# Nanobody substitutions against the DNA repair protein RecO

The target is the bacterial DNA repair protein RecO: MERYDDDALVLSSVDYGESDRLVTLLTREHGKLTAFAAGARKSKRRFAGALEPFMRLRVHIVETRGSTVRLDGTDIVAGFYAAREDLSLIARALYAVELCRELTRDHEPQPELFALLESYLTRLDAKEAGPTSLLAFELSALAHAGLMPRFDSCSLCGGAPGERPRFDQAHGGAVCEPCGVRARESVAVPVALLSGLRALQEGARTPLPPELRARARGLLNVFIAHHLGRRLKSVDFMAQVGLD

The starting binder is a nanobody, numbered sequentially along its chain: QVQLQESGGGLVQAGGSLRLSCAASERTISDYNMGWFRQGPGKEREFAAAITSSGRKTYYADSVKGRFTISRDNDKNTVYLQMNSLKPDDTAVYYCAAVPAPISSILRLILGQNYWGQGTQVTVSS

Computed backbone of the complex, before any changes:
């Protein structure tokens, strides 16, 4: 039996039986964990609302050899309560945690990804995360997962993307027009979109124009779904609530 | 646990109005965050509206904002959805939803992690 404390962000939680919950946590030093929260459905004192998505916690963990992970207690570090008042901020927060859940392996520490997610949620809560900030967050999260899309060169030949570039998620990003013949699933994209996305990968703070943001949203949705093998559920919710 | 029964659905012309009701039993709705979801033909069930147990906050999907109003009447143990300026795309089965307020946030209701009613059909003709 091992006991430890860690910093955590709640990625998801679900009801388990009549009185309990299973909670998926991204922890700073112990990676992604799914922990059993005994009595969480019934007790007002034990977890007091801490097990909601994107809560920032200090967690008390008990692990046993039977691979059972138990959440022994929590302390709320930040609840991001201002973000929870605004449906569009909720949608972006839920997407951010779902993406991190799908990009991480169990028990593998990724403290840089933890810091990235915490920072993004903090900016959402402060009303300081503009609509382009989600794209920047996604590109950084993909880079940490080793899935960095290529925007500055052809993914097939290595040459310049040219004046009529295409995007092909299966080949990892941009393709030039000649290579696009062989990339049957590729779609034509504006040069400005590729340069804008590359700038975001490099840390630029300049917002994309709305039409380029919409195209970028579509490209990243397709890229992520291809590499994960499924569409993220939170993408549909973002569409239902409309991004500000 | 809480039992939910929807009513007030039916056939209505485009541009018309309907008021849906969700009567609760076995529990008082003052202890619950309440909401409405809908499922159109061939579509997944989707969020439409929610209201906190206090009634102080309401939430709407973009597709219904400005046209639908959720409200609650704790004395009648009933939640309402006033639907105005109805469109054919509003045709769906509408479901009432509830989640316990003191333990669960409105977020669980938005995520569909709640108790459901049986649904009521709304059909909007051109």
């Amino acid at each position: 039996m091992e006991r430890y404390d860690d910093d955590a962000l709640v990625l998801s939680s679900v009801d388990y039986g009549e009185s309990d919950r299973l909670v998926t946590l991204l922890t700073r030093e112990h990676g992604k964990l799914t922990a059993f929260a005994a009595g969480a459905r019934k007790s007002k004192r034990r977890f007091a609302g801490a097990l909601e998505p994107f809560m920032r916690l200090r967690v008390h963990i008990v692990e046993t050899r039977g691979s059972t992970v138990r959440l022994d207690g929590t302390d709320i570090v930040a609840g991001f309560y201002a973000a929870r008042e605004d449906l569009s901020l909720i949608a972006r927060a839920l997407y951010a945690v779902e993406l991190c859940r799908e990009l991480t392996r169990d028990h593998e520490p990724q403290p840089e990804l933890f810091a990235l997610l915490e920072s993004y949620l903090t900016r959402l809560d402060a009303k300081e995360a503009g609509p382009t900030s989600l794209l920047a967050f996604e590109l950084s999260a993909l880079a940490h997962a080793g899935l960095m899309p290529r925007f500055d060169s052809c993914s097939l030949c290595g040459g310049a993307p040219g004046e009529r570039p295409r995007f092909d998620q299966a080949h990892g990003g941009a393709v030039c027009e000649p290579c696009g013949v062989r990339a049957r699933e590729s779609v034509a994209v504006p040069v400005a979109l590729l340069s804008g996305l590359r700038a975001l990968q490099e840390g630029a703070r300049t917002p994309l124009p709305p039409e380029l943001r919409a195209r970028a949203r579509g490209l990243l949705n397709v890229f992520i779904a291809h590499h994960l093998g499924r569409r993220l559920k939170s993408v549909d919710f973002m569409a239902q609530v409309g991004l500000d | 646990q809480v039992q939910l029964q929807e009513s007030g659905g039916g056939l209505v012309q485009a541009g018309g109005s309907l008021r849906l009701s969700c009567a609760a039993s076995e529990r008082t709705i003052s202890d619950y965050n309440m909401g409405w979801f809908r499922q159109g033909p061939g579509k997944e069930r989707e969020f439409a509206a929610a209201i906190t147990s206090s009634g102080r906050k309401t939430y709407y999907a973009d597709s219904v904002k400005g046209r639908f109003t959720i409200s609650r009447d704790n004395d009648k143990n009933t939640v309402y959805l006033q639907m105005n300026s109805l469109k054919p795309d509003d045709t769906a089965v509408y479901y009432c939803a509830a989640v316990p307020a003191p333990i669960s946030s409105i977020l669980r209701l938005i995520l569909g992690q709640n108790y459901w009613g049986q649904g009521t059909q709304v059909t909007v003709s051109s």

All structures and binding effects described here are predicted by computation rather than measured in a laboratory.

Design 1. The substitution R108Q, in the binder's CDR3, leaves predicted affinity about the same. Arg108 forms a salt bridge with the target's Asp15 but lies near the like charge of its Arg21. Gln108 gives up both and hydrogen-bonds to RecO's Glu52, while the binder's Pro102 gains contact with the target's Lys44. Gains and losses may cancel. The starting design remains the incumbent, the best so far.

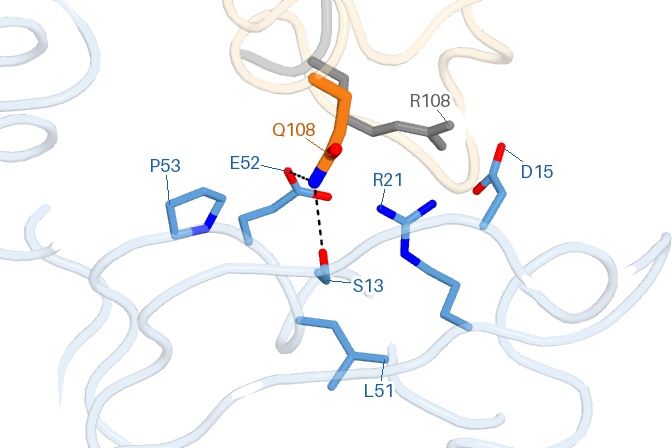
R108Q with target residues including Asp15, Arg21 and Glu52; in close-ups the old side chain is gray, the new one orange and the target's residues blue. Throughout, dashed lines are the polar contacts of just the one model drawn; only those that persist from model to model count as bonds in the text.

Design 2. I103V and S105N, both in CDR3, are together inferior by the score. Neither isoleucine nor valine at 103 keeps a steady contact. Ser105 hydrogen-bonds to Glu52 in a target loop, whereas Asn105 only grazes that residue and Gly49. The missing bond is a plausible cause, though the substitutions are not separated. Neither is kept.

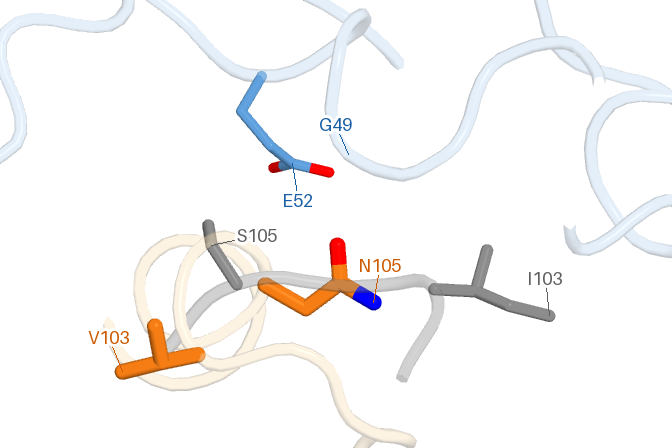
I103V and S105N with the target's Gly49 and Glu52, the old binder superposed on the new pose.

Design 3. The CDR3 pair S105R and I110L outperforms the incumbent in silico. Arg105 replaces the hydrogen bond to RecO's Glu52 with a salt bridge. Leu110 retains the isoleucine's contacts with the target's helical residues Leu87 and Phe237 and also reaches Ile90. Nearby, the binder's Ser104 gains a hydrogen bond to the backbone of the target's Gly49. Charge pairing and a closer nonpolar fit could each contribute, and both substitutions are carried forward.

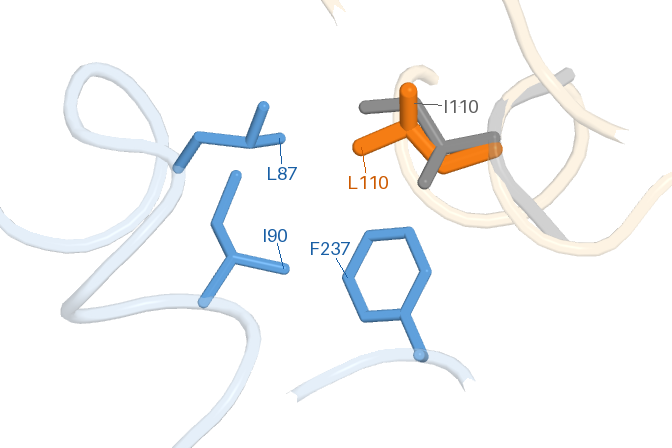
I110L with the target's Leu87, Ile90 and Phe237.

Design 4. R105Q with L110R, at the same positions, is predicted to weaken binding greatly. The variant cannot be placed on RecO with confidence, so its contacts are unknown. Glutamine cannot sustain the salt bridge to the target's Glu52, and arginine brings a charge to where leucine meets the target's Leu87, Ile90 and Phe237. Burying that charge would probably be costly. Design 3 stands.

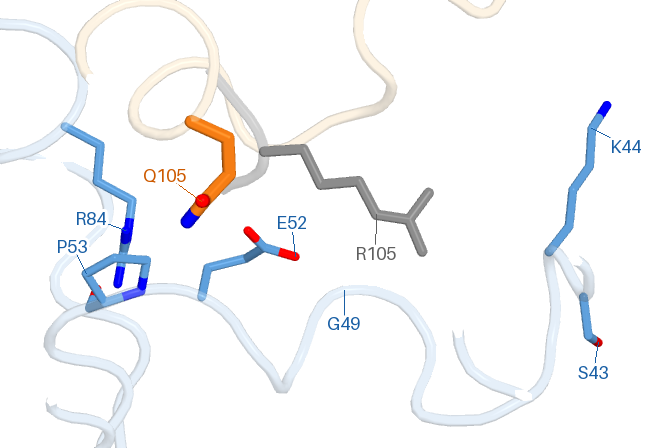
R105Q superposed on the earlier design's pose, with target residues including Lys44, Glu52 and Arg84.

Design 5. With D31Q in CDR1 and Y59L in CDR2, predicted affinity is much lower. Asp31 forms a salt bridge with the target's Lys44, while Gln31 finds no lasting partner. Tyr59 hydrogen-bonds to the backbone of RecO's Arg84 and rests against its Glu85, Leu87 and Ile90. Leucine, lacking both ring and hydroxyl, only brushes this surface. Either loss may matter, and the pair is discarded.

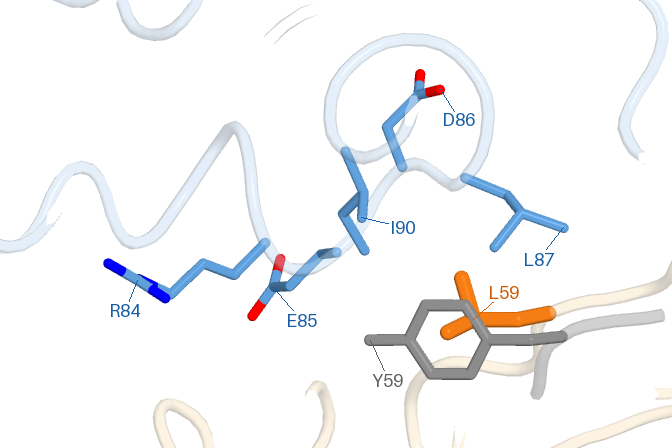
Y59L with the target's Arg84, Glu85, Asp86, Leu87 and Ile90.

Design 6. R105L and R108L in CDR3 are expected to hurt severely. In the incumbent, both arginines form salt bridges with the target's Glu52. The variant yields no reliable binding geometry. Since removing the charge at 108 alone is tolerated in design 1, the trouble may lie in losing both charges, or in presenting only hydrocarbon to a carboxylate. Design 3 remains the incumbent.

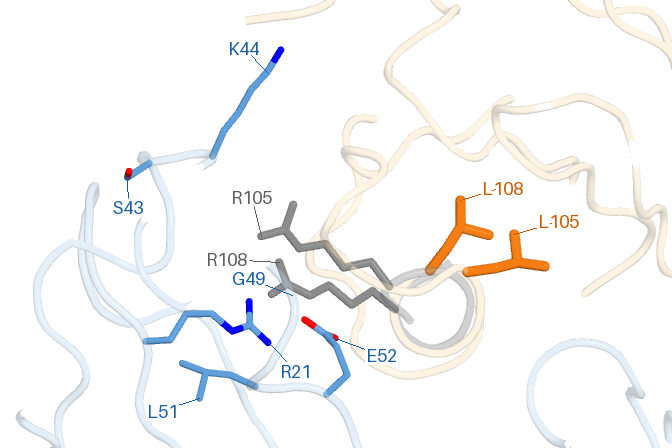
R105L and R108L superposed on the earlier design's pose, with target residues including Arg21, Lys44 and Glu52.

Design 7. S104D and R105D, neighbors in CDR3, are superior by the score. Asp104 loses the serine's contacts with RecO's Gly49, Glu52 and Arg84. Asp105 forms a salt bridge with Arg84, although it sits near the like charge of Glu52. The binder's Pro102 and Ile103 now lie against that glutamate, while Leu110 loses the target's Leu87. With oppositely charged target residues in reach, position 105 can apparently pair with either, and the loop's rearrangement may matter as much as the bridge. This design becomes the incumbent.

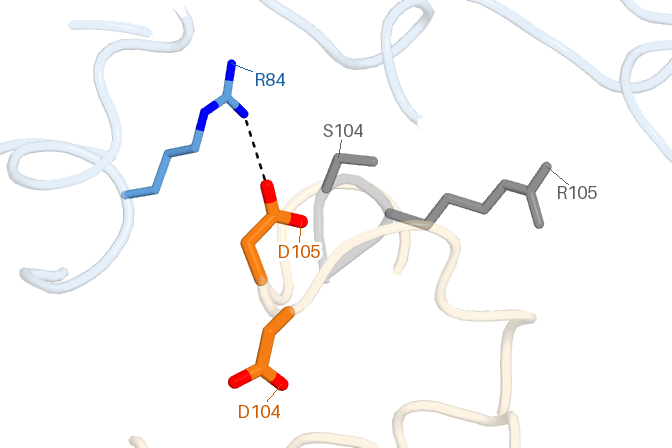
S104D and R105D with the target's Arg84, the old binder superposed on the new pose.

Design 8. The CDR3 substitutions L110A and L111N underperform badly in silico. In the incumbent, Leu110 contacts the target's Phe237 and Leu111 its Leu94, both on helices. No dependable complex is modelled for the variant. Alanine shortens one side chain and asparagine makes the other polar, which probably leaves this hydrophobic surface poorly covered. Both leucines stay.

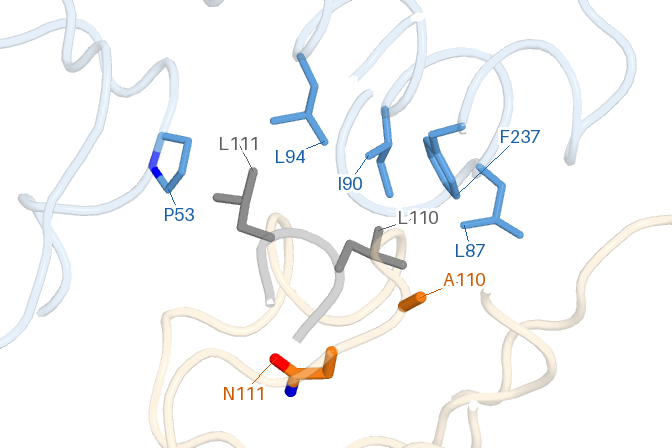
L110A and L111N superposed on the earlier design's pose, with the target's Pro53, Leu87, Ile90, Leu94 and Phe237.

Design 9. Predicted affinity is far lower with D105Y and I106P in CDR3. Tyr105 still lies against the target's Arg84 but cannot form the aspartate's salt bridge. Ile106 makes only slight contact with RecO's Leu87, and Pro106 has no steady partner. The binder's Pro102 and Ile103 also lose contacts, so proline's restricted backbone or tyrosine's bulk may disturb the loop. Design 7 stands.

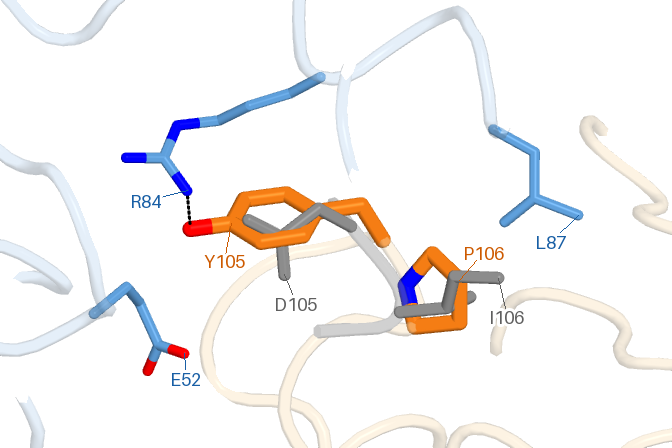
D105Y and I106P with the target's Glu52, Arg84 and Leu87.

Design 10. Y59E in CDR2, combined with Q113W in CDR3, is far inferior by the score. In the incumbent, Tyr59 covers the target's Glu85 and Leu87, and Gln113 hydrogen-bonds to its Arg21 and the backbone of Ser13. The variant's position on RecO is uncertain. Glutamate would bring negative charge near the target's Glu85 and Asp86, while tryptophan is unlikely to reproduce glutamine's hydrogen bonds. Neither is retained.

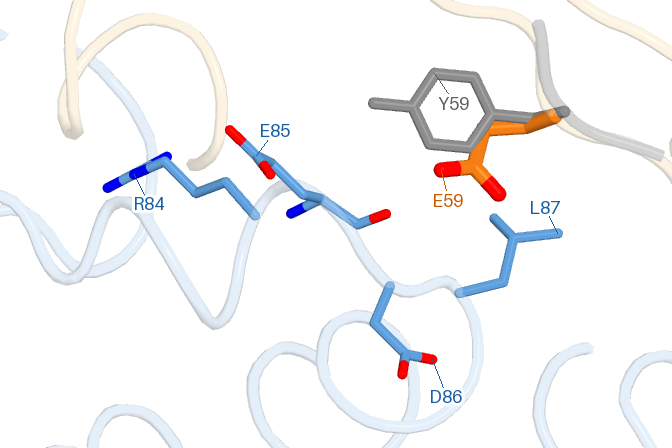
Y59E superposed on the earlier design's pose, with the target's Arg84, Glu85, Asp86 and Leu87.

Design 11. The single CDR3 substitution L107V is predicted to strengthen binding. Valine meets the same target residues as leucine: Pro53, Phe54, Ile90 and Leu94. In the framework, Phe47 gains contact with RecO's Leu87 and Asp62 loses contact with its Val241. The smaller, β-branched side chain may sit more comfortably, but the contacts do not clearly explain the gain. Val107 is carried forward.

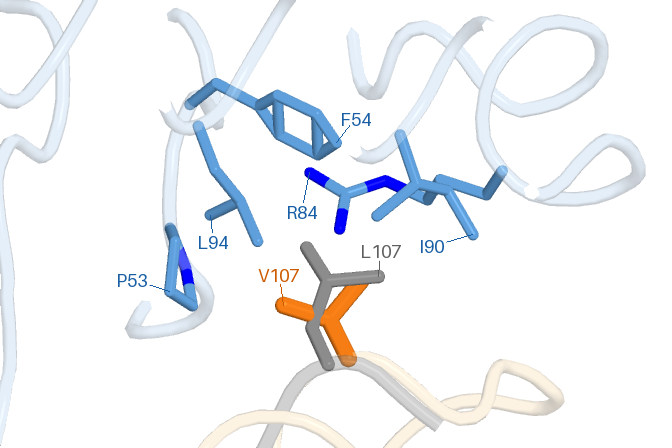
L107V with the target's Pro53, Phe54, Arg84, Ile90 and Leu94.

Design 12. D31Y in CDR1 and P102R in CDR3 are about level with the incumbent by the score. Neither residue at 31 holds a steady contact in these models. Pro102 lightly touches the target's Gly49 and Glu52, whereas Arg102 lies against Glu52 and hydrogen-bonds to the backbone of RecO's Arg41. The added bond brings no evident net benefit, and design 11 remains the incumbent.

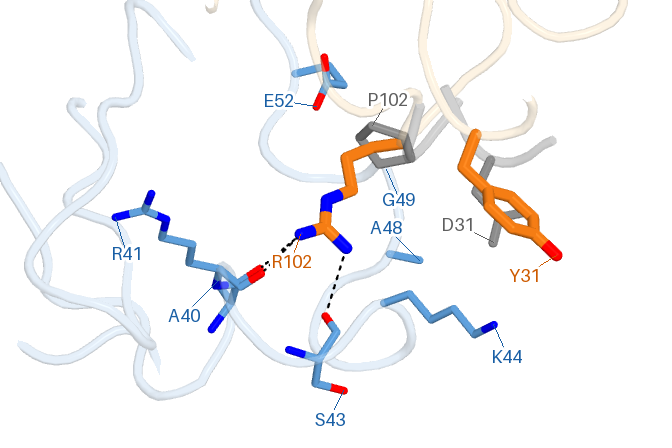
P102R and D31Y with target residues including Arg41, Gly49 and Glu52.

Design 13. P102R with D105S, both in CDR3, is expected to help. Arg102 again bonds to the backbone of the target's Arg41, this time resting against its Lys44 and Ala48. Ser105 gives up the salt bridge with RecO's Arg84 and scarcely contacts it. The binder's Lys57 and Tyr59 gain hydrogen bonds to the backbone of the target's Glu85, and Asp62 gains one with Gln240, though Tyr59 loses its bond to Arg84. Given design 12, the benefit may come from the serine or from the combination. Both substitutions enter the incumbent.

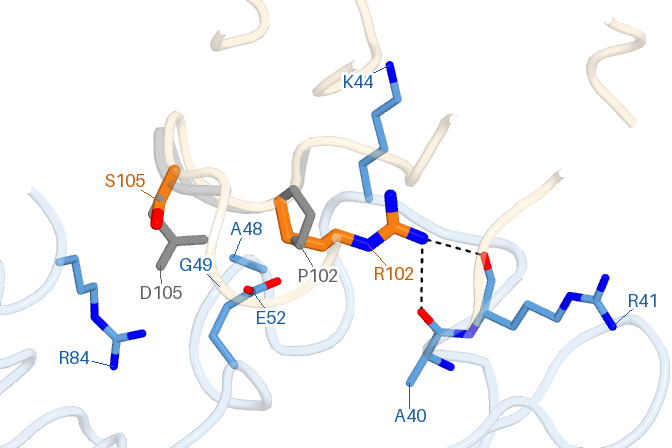
P102R and D105S with target residues including Arg41, Lys44, Ala48 and Arg84.

Design 14. I106F and L111I in CDR3 underperform by a wide margin in silico. Phe106 loses the isoleucine's faint contact with the target's Leu87. Ile111 keeps RecO's Leu94 but no longer reaches its Pro53. The binder's Arg56 and Lys57 also lose a salt bridge and a hydrogen bond, respectively, to the target's Glu85. Changes of shape may therefore shift the wider interface even when hydrophobicity is preserved. The pair is dropped.

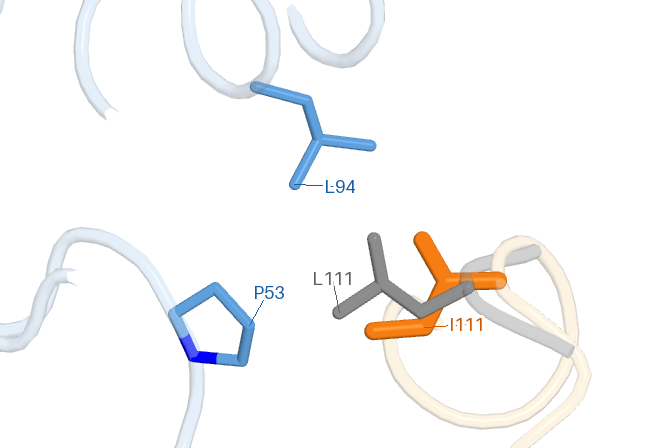
L111I with the target's Pro53 and Leu94.

Design 13 is the best overall, with much higher predicted affinity than the start and a confidently modelled interface. It carries P102R, S104D, L107V and I110L, with serine restored at 105.

Its sequence is: QVQLQESGGGLVQAGGSLRLSCAASERTISDYNMGWFRQGPGKEREFAAAITSSGRKTYYADSVKGRFTISRDNDKNTVYLQMNSLKPDDTAVYYCAAVPARIDSIVRLLLGQNYWGQGTQVTVSS

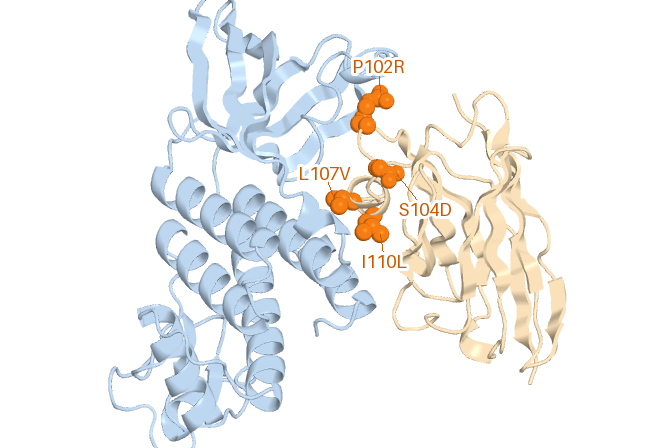
The final complex, with RecO in pale blue, the binder in pale orange and the side chains that differ from the start as orange spheres.

Against RecO, the predictions favor a nonpolar center of binder residues Val107, Leu110 and Leu111, joined by the framework's Phe47, covering the target's Pro53, Phe54, Leu87, Ile90, Leu94 and Phe237. Only the preference for valine over leucine at 107 is isolated as a gain.

Around this center, they favor polar partners. The binder's Tyr59, Arg56 and Lys57 engage the target's Glu85, and Asp62 bonds backbone to backbone with its Gln240. The binder's Arg102 reaches the backbone of RecO's Arg41, Asp31 pairs with its Lys44, and Arg108 with its Asp15 and Glu52, though glutamine at 108 does about as well in the starting design. Position 105 needs no particular charge, since arginine, aspartate and serine each appear in an improved design.

The predictions disfavor designs that shrink, reshape or add polarity to the leucines at 110 and 111, replace Tyr59, put proline or phenylalanine at 106, or remove both arginines facing the target's Glu52. Each of these cautions rests on paired substitutions, so the share of any one position remains uncertain.